# An antibody Fv against ribonuclease VapC

The binder covers a surface near the C-terminus of ribonuclease VapC, where a helix rich in charged side chains leads into a short strand and a trailing loop.

Target: MLNARYLVDKSAFARKSHPDVARVIDPLIATGSLARCGIFELEVFYSARNAEELDNDRRDLSLALPLADTRQDDFERAADYLGLLAKRGLHRSVPIPDLVLAAVAERSGLTVLHYDRDFEALRAVVGLDAEWVMPQGSVP

Starting Fv: VH: EVQLQQSGPELVQPGASVKISCKTSGYSKGFGSRHWVKQSHGKSLEWIGGIYRVSKIKSYKQSFKDKATLTVDKSSSTAYMELNSLTSEDSAVYYCATPYFDYWGQGTLVTVSA VL: DILLTQSPAILSVSPGERVSFSCRASQSIDRDLHWFQQRINGSPRLLIEYAKILRSGIPSRFSGSGSGTDFTLTINSVESEDIADYYCQQTESVPYTFGSGTKLEIK

Co-folded model of the target and the binder:
């Protein structure tokens, strides 16, 4: 938790079965450098095929990734993001879960680790600290 | 402020090698990732390849795979591109750029003489 | 490799005119298209990311539009400082590619 540098988005985590992505993610997990937050967890759990898989995912995430807390302030910051995006007509291009994750990352001093161009609007408009887990266009 | 300072112009013989440096200041979180771009006579920009900090992958356009070698020295915040077996077709300006192509070096002119 | 075709090769306009630059991709690149300005003896300067996101510090007279295969950069009132070459670039897939450029001249 105190050593985390990255906050993982589902777009990067979902690709961890790819050998090249695993080479990035696994060392970060091993050193406690990769954090999770509540909205990311909900997205992982929502994708579970059944209750048993969901229970396994919940246990596995809690053991593997330090938690970055979510606060009401993060929702207020996400609303600020929407305002800034709306001035450029971009507010509908960023899903609400990504806004909340970005707000948690900003407040926690973490870099968002992703594979989703939707974070590029946040990087460009609000200066979000975000990085692609792999070069854009290099993995499916 | 982010600044990328490249090494100076090179005048070299055919068959020689050249190593271009790209020193970065003010880009602390993203250091280690760099793109290299060739600009040939006639204004074409051509992506050579990139080295990526997080994955440590070196990605090359196929035509440059045997021509260019990309490296990084983290202790000096300097990226390098070595070009080998130079011919007149390698005469160009070479740029380094940050991961999002948002900051560029000043360019390094390489001239391969007869 | 994804080919980016820029047209026309040269645009010659008067100050204050609206000008548009065209970039066409050989296959869909979604919105992963970026626009650069390069003044004489200068390095490329990123103007617009992801088809329409204006970079901080770039004048609001610049705008971008398009998706898929057809993209446009527009200057709504050209100024003399806009004399430059303009390039499009795609990052949808490796290798990243640039268009051949359009030169803007002021009459």
């Amino acid at each position: 938790m105190l050593n985390a540098r990255y906050l993982v988005d589902k777009s990067a985590f979902a690709r961890k079965s790819h050998p090249d992505v695993a080479r990035v993610i696994d060392p970060l997990i091993a050193t406690g450098s990769l954090a999770r937050c509540g909205i990311f967890e909900l997205e992982v759990f929502y994708s579970a095929r059944n209750a048993e898989e969901l229970d396994n995912d919940r246990r596995d995430l809690s053991l593997a990734l330090p938690l970055a807390d979510t606060r009401q302030d993060d929702f207020e910051r996400a609303a600020d993001y929407l305002g800034l995006l709306a001035k450029r007509g971009l507010h509908r291009s960023v899903p609400i879960p990504d806004l909340v994750l970005a707000a948690v990352a900003e407040r926690s001093g973490l870099t968002v680790l992703h594979y989703d161009r939707d974070f590029e609007a946040l990087r460009a408009v609000v200066g979000l600290d975000a990085e692609w887990v792999m070069p854009q266009g290099s993995v499916p | 402020e982010v600044q990328l300072q490249q090494s100076g112009p090179e005048l070299v013989q055919p068959g020689a090698s050249v190593k271009i440096s790209c020193k970065t200041s003010g880009y602390s979180k993203g250091f280690g990732s760099r793109h290299w771009v060739k600009q040939s006579h006639g204004k074409s920009l051509e992506w050579i390849g990139g080295i990526y900090r997080v994955s440590k992958i070196k990605s090359y356009k196929q035509s440059f795979k045997d021509k260019a070698t990309l490296t990084v020295d983290k202790s000096s915040s300097t990226a390098y591109m070595e070009l080998n077996s130079l011919t007149s077709e390698d005469s160009a300006v070479y740029y380094c750029a940050t991961p999002y192509f948002d900051y560029w070096g000043q360019g390094t002119l390489v001239t391969v003489s007869a | 490799d994804i080919l980016l075709t820029q047209s026309p090769a040269i645009l010659s306009v008067s100050p204050g005119e609206r000008v548009s630059f065209s970039c066409r991709a050989s296959q869909s690149i979604d919105r992963d298209l970026h626009w650069f300005q390069q003044r004489i003896n200068g390095s490329p300067r990123l103007l617009i990311e992801y088809a329409k996101i204006l970079r901080s510090g770039i004048p609001s007279r610049f705008s971008g539009s398009g998706s898929g295969t057809d993209f446009t950069l527009t200057i709504n009132s050209v100024e003399s400082e806009d004399i430059a070459d303009y390039y499009c670039q795609q990052t949808e897939s490796v290798p990243y590619t640039f268009g051949s450029g359009t030169k803007l001249e002021i009459k």

Binder residues carry HC (heavy chain) or LC (light chain), and unprefixed residues belong to the target. Numbering is sequential along each chain. All structures and binding effects here come from evaluating modelled interfaces, and none is measured.

## The C-terminal loop and the helical face

The first candidate combines HC Y52F and LC Y96W. HC Y52 lies against W132, M134 and P135 and hydrogen-bonds to the W132 backbone, while LC Y96 bonds to the Q136 backbone. Swapped into the starting design, the pair impairs predicted binding. LC W96 keeps its bond and adds packing, but HC F52, lacking a hydroxyl, retains only P135. That loss may contribute, though neither replacement is isolated.

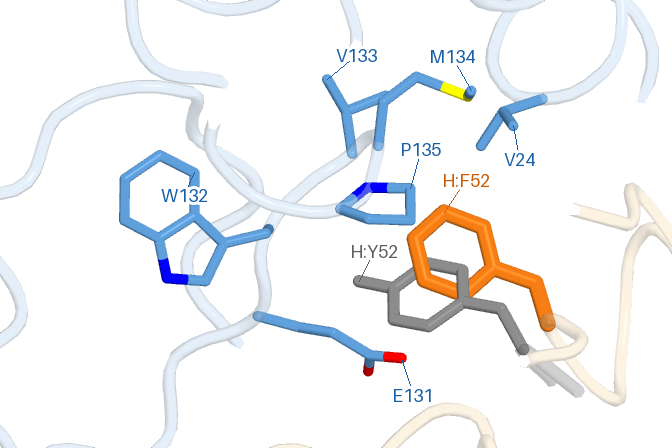
HC Y52F near W132, M134 and P135, with the old side chain gray, the new one orange and target residues blue. Each close-up shows one of several predicted models, with close polar atoms joined by dashes; the text goes by what most predictions agree on, which may be fewer bonds.

Next come LC Y50H and LC Y96L. LC Y50 rests on E120 and hydrogen-bonds to E120 and Q136, the residue LC Y96 also holds. Once both are made, the modelled interaction is severely undermined. No reliable pose emerges, perhaps because shorter side chains loosen the hold on Q136 from both sides.

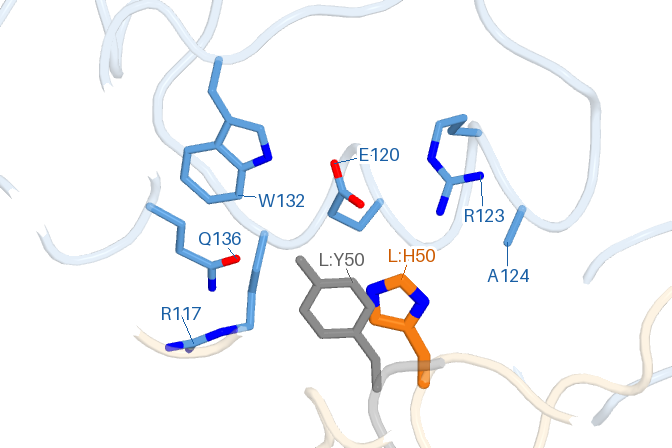
LC Y50H with R117, E120 and Q136.

LC I53G removes a side chain nestled against L90 and A121. For this replacement, predicted binding is far lower. The model cannot place the Fv with confidence. Glycine probably leaves a hydrophobic patch uncovered and makes CDR-L2 more flexible.

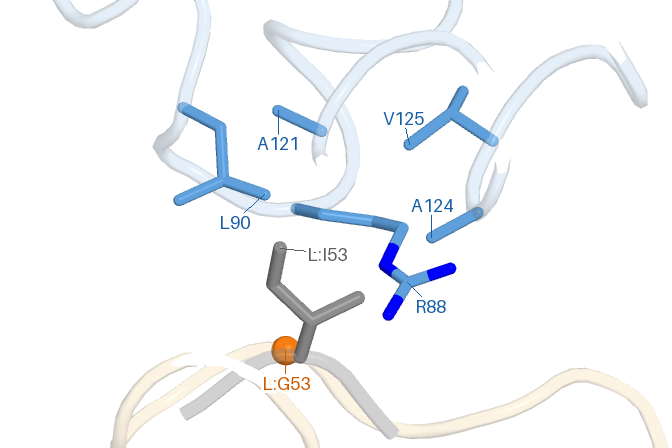
LC I53G beside L90 and A121.

LC V94M replaces a CDR-L3 valine that only grazes Q136 and G137. Per the model, binding moves upward, and this candidate becomes the current lead. Methionine lies against P135 and S138, so its longer, flexible chain likely covers loop surface that valine cannot reach.

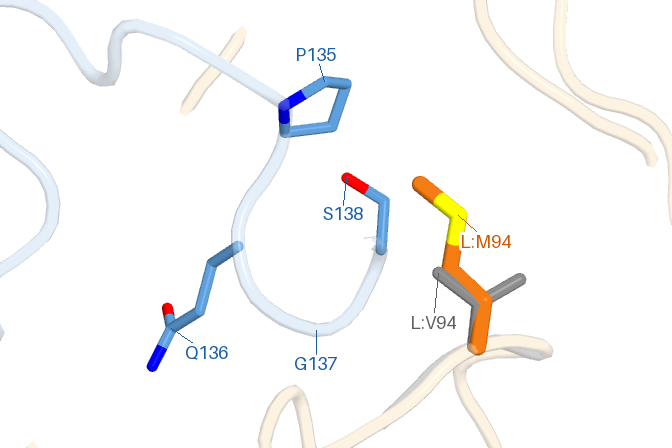
LC V94M along the loop from P135 to S138.

HC Y52H is then paired with LC Y96E. In the current lead, HC Y52 touches just P135, and LC Y96 still bonds to the Q136 backbone. Predicted binding is sharply down. With no dependable pose the cause is uncertain, but a carboxylate may be a poor substitute for a hydrogen-bond donor facing backbone.

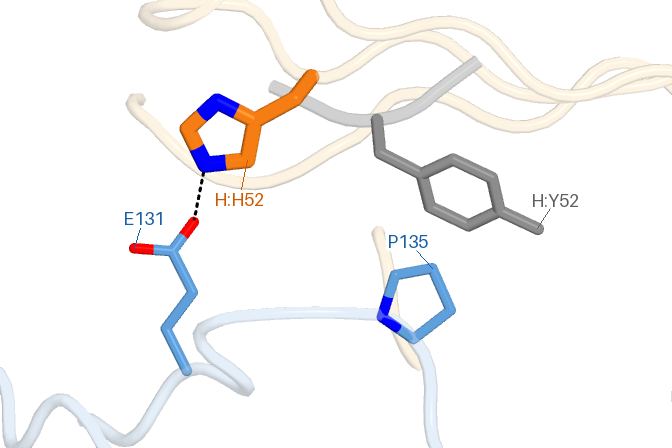
HC Y52H near E131 and P135.

## The helix–strand junction and the CDR2 loops

HC Y100M changes a CDR-H3 tyrosine that lies on E120 and R123 and hydrogen-bonds to the A130 backbone. Per the model, it probably lowers affinity a great deal. Methionine keeps the packing but loses the bond. A side chain without a polar tip may be ill suited to such charged surroundings.

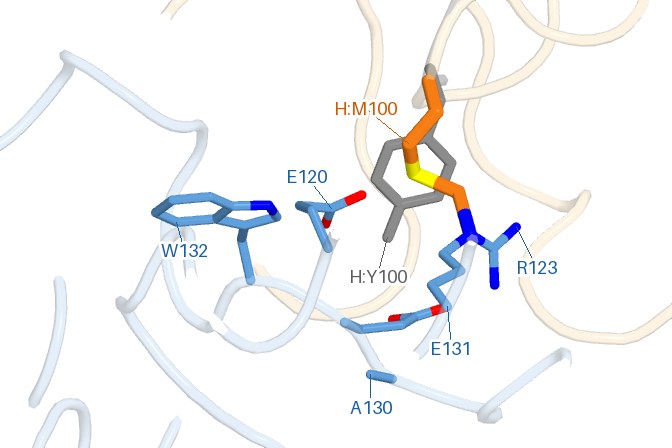
HC Y100M among E120, R123 and A130.

HC Y52L and LC L54I alter the ring on P135 and a leucine whose backbone bonds to R88. Swapped into the current lead, they badly impair predicted binding. No trustworthy pose remains. Losing the flat ring could be responsible, as could a β-branched residue distorting CDR-L2.

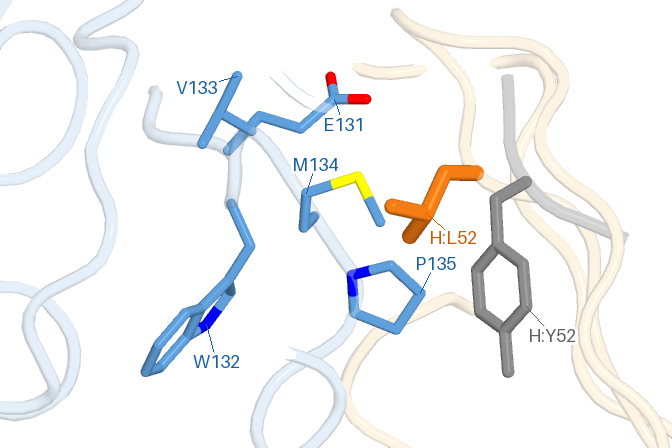
HC Y52L near M134 and P135.

HC V54L and HC Y100R replace the valine against E131 and the tyrosine at E120, R123 and A130. Once they are made, the modelled interaction is strengthened, and both enter the current lead. HC L54 extends to V24. HC R100 keeps the A130 bond and forms a salt bridge with E120, although it sits near the like-charged R123. Either the added hydrophobic contact or the charge pairing could explain the gain.

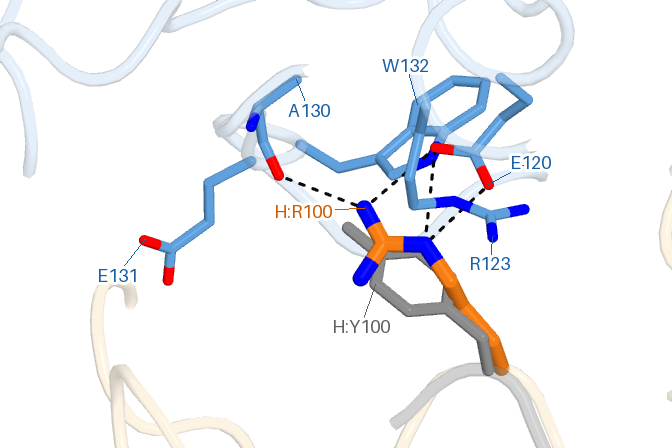
HC Y100R with E120, R123 and A130.

HC S55G comes with LC Y50P. The serine only brushes V24 and V133 to P135, whereas the tyrosine now lies on R117 and E120 and bonds to Q136. For this pair, predicted binding is much lower. Neither new residue holds a stable contact, and HC L54 leaves V24 and E131. Proline cannot reproduce the tyrosine's reach, and both replacements may reshape their loops.

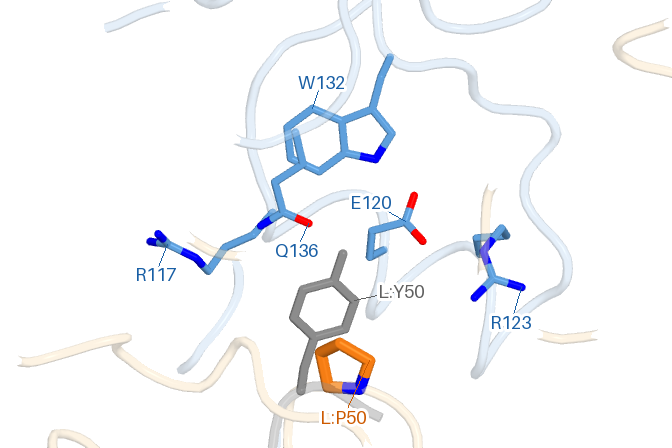
LC Y50P near R117, E120 and Q136.

HC Y52H returns, now with LC Y50E, changing the rings on P135 and on R117, E120 and Q136. Computed binding moves downward. HC H52 bonds to the W132 backbone and contacts V133 to P135, but LC E50 loses Q136 and puts negative charge beside E120. Repulsion there is a plausible cost.

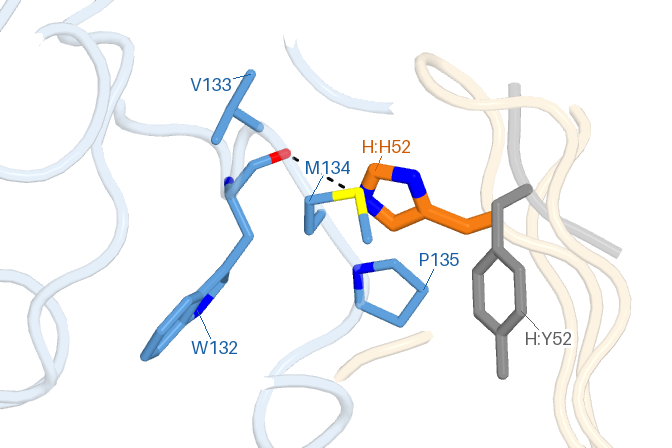
HC Y52H along W132 to P135.

## The charged contacts and their surroundings

HC R53M removes an arginine that forms a salt bridge with E131. Predicted binding is far down against the current lead. Methionine finds no lasting contact, and HC L54 and HC I57 slip from their partners, suggesting that the charge pair helps position CDR-H2.

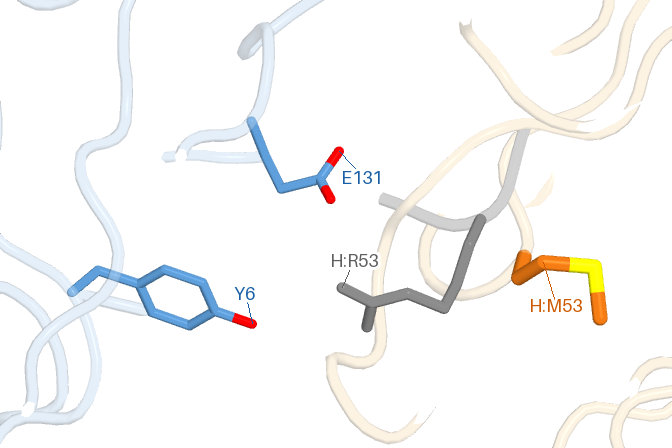
HC R53M near Y6 and E131.

HC Y52F is next combined with LC D32E. The tyrosine rests on P135, and the aspartate both pairs with R117 and hydrogen-bonds to Q136. Per the model, the combination probably lowers affinity greatly. HC F52 keeps P135 and LC E32 keeps the salt bridge, but the Q136 bond disappears, as does the bond from LC L54 to R88. The longer acid may fit poorly, though its effect is not isolated.

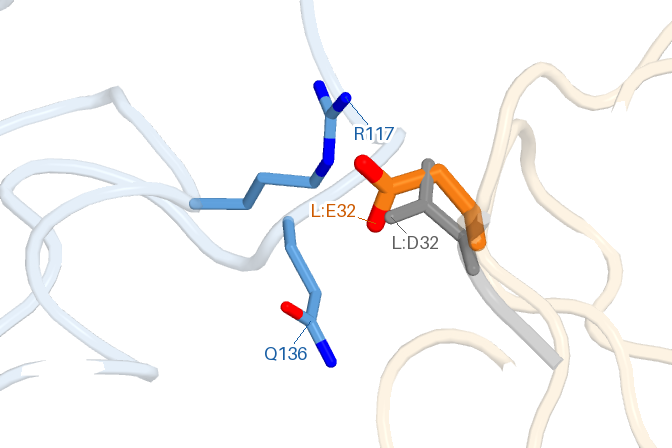
LC D32E with R117 and Q136.

HC S33D and HC K58I change residues with no persistent target contact. Swapped in, they boost predicted binding and join the current lead. Neither new residue engages the target steadily, and HC L54 loses its contact with E131, so the contacts do not explain the gain.

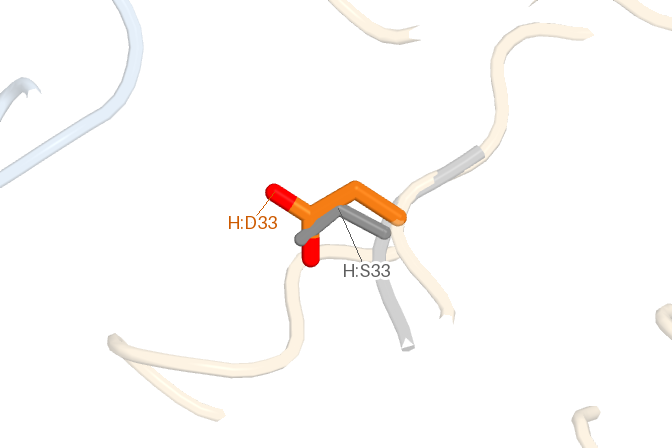
HC S33D, with no target residue close enough to draw.

LC D30L and LC R31M replace residues that both lean on R117 and form salt bridges with R117 and D118, respectively. Once they are made, the modelled interaction is roughly preserved, and the current lead stays. LC L30 still touches R117, while LC M31 scarcely does. The bridges may be worth little, or relief of the repulsion between LC R31 and R117 may offset their loss.

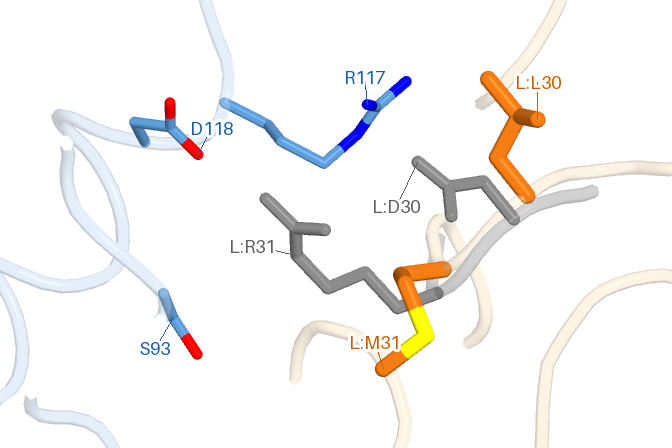
LC R31M and LC D30L near R117 and D118.

HC R100N and LC D30N replace the salt-bridge partners of E120 and R117. For this pair, predicted binding is about steady, and neither is carried forward. The asparagines stay against R123 and R117, but the bridges and the A130 bond are gone. Those links therefore look dispensable here, perhaps because HC N100 remains polar and avoids repelling R123.

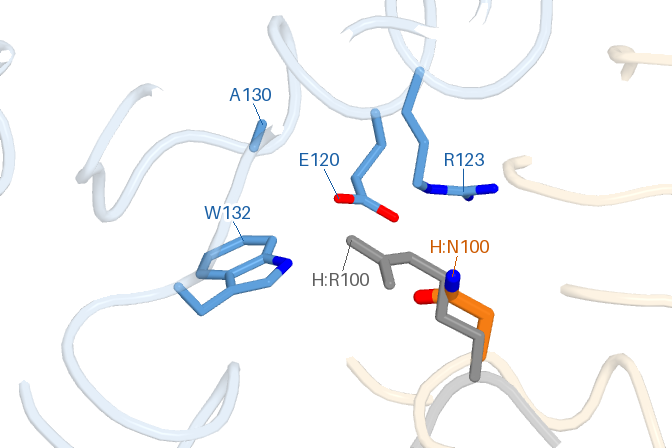
HC R100N near E120, R123 and A130.

## The whole interface

The best design carries HC S33D, HC V54L, HC K58I, HC Y100R and LC V94M. It has a confidently modelled interface and is predicted to bind far better than the start.

Final Fv: VH: EVQLQQSGPELVQPGASVKISCKTSGYSKGFGDRHWVKQSHGKSLEWIGGIYRLSKIISYKQSFKDKATLTVDKSSSTAYMELNSLTSEDSAVYYCATPRFDYWGQGTLVTVSA VL: DILLTQSPAILSVSPGERVSFSCRASQSIDRDLHWFQQRINGSPRLLIEYAKILRSGIPSRFSGSGSGTDFTLTINSVESEDIADYYCQQTESMPYTFGSGTKLEIK

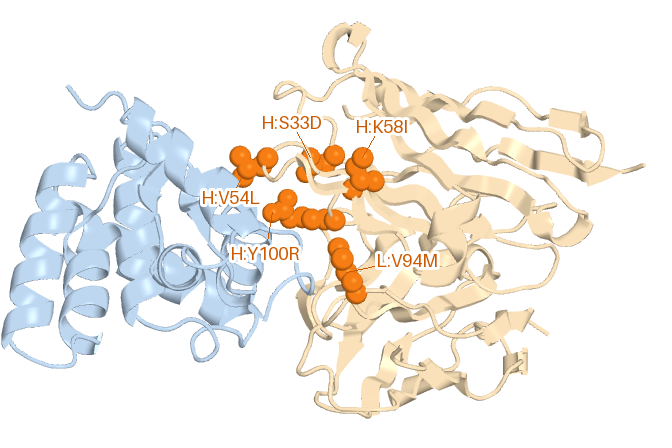
The final complex, with the target pale blue, the binder pale orange and side chains that differ from the start as orange spheres.

The predictions most clearly favor a hydrophobic side chain at LC 53 over L90 and A121, and methionine at LC 94 along P135 and S138. They also favor arginine at HC 53, although its bridge to E131 is not evident in the final model. HC 100 appears to need a polar tip, and methionine fares badly there.

Evidence from paired replacements supports keeping tyrosine at HC 52 on P135, and keeping LC D32, LC Y50 and LC Y96 around Q136. HC L54, HC D33 and HC I58 belong to favorable pairs, without individual credit, while the charges at LC 30 and LC 31 look optional. The predictions discourage glycine or proline in the contacting CDR2 loops, an acid at LC 50 facing E120, and replacements that give up hydrogen bonds to Q136.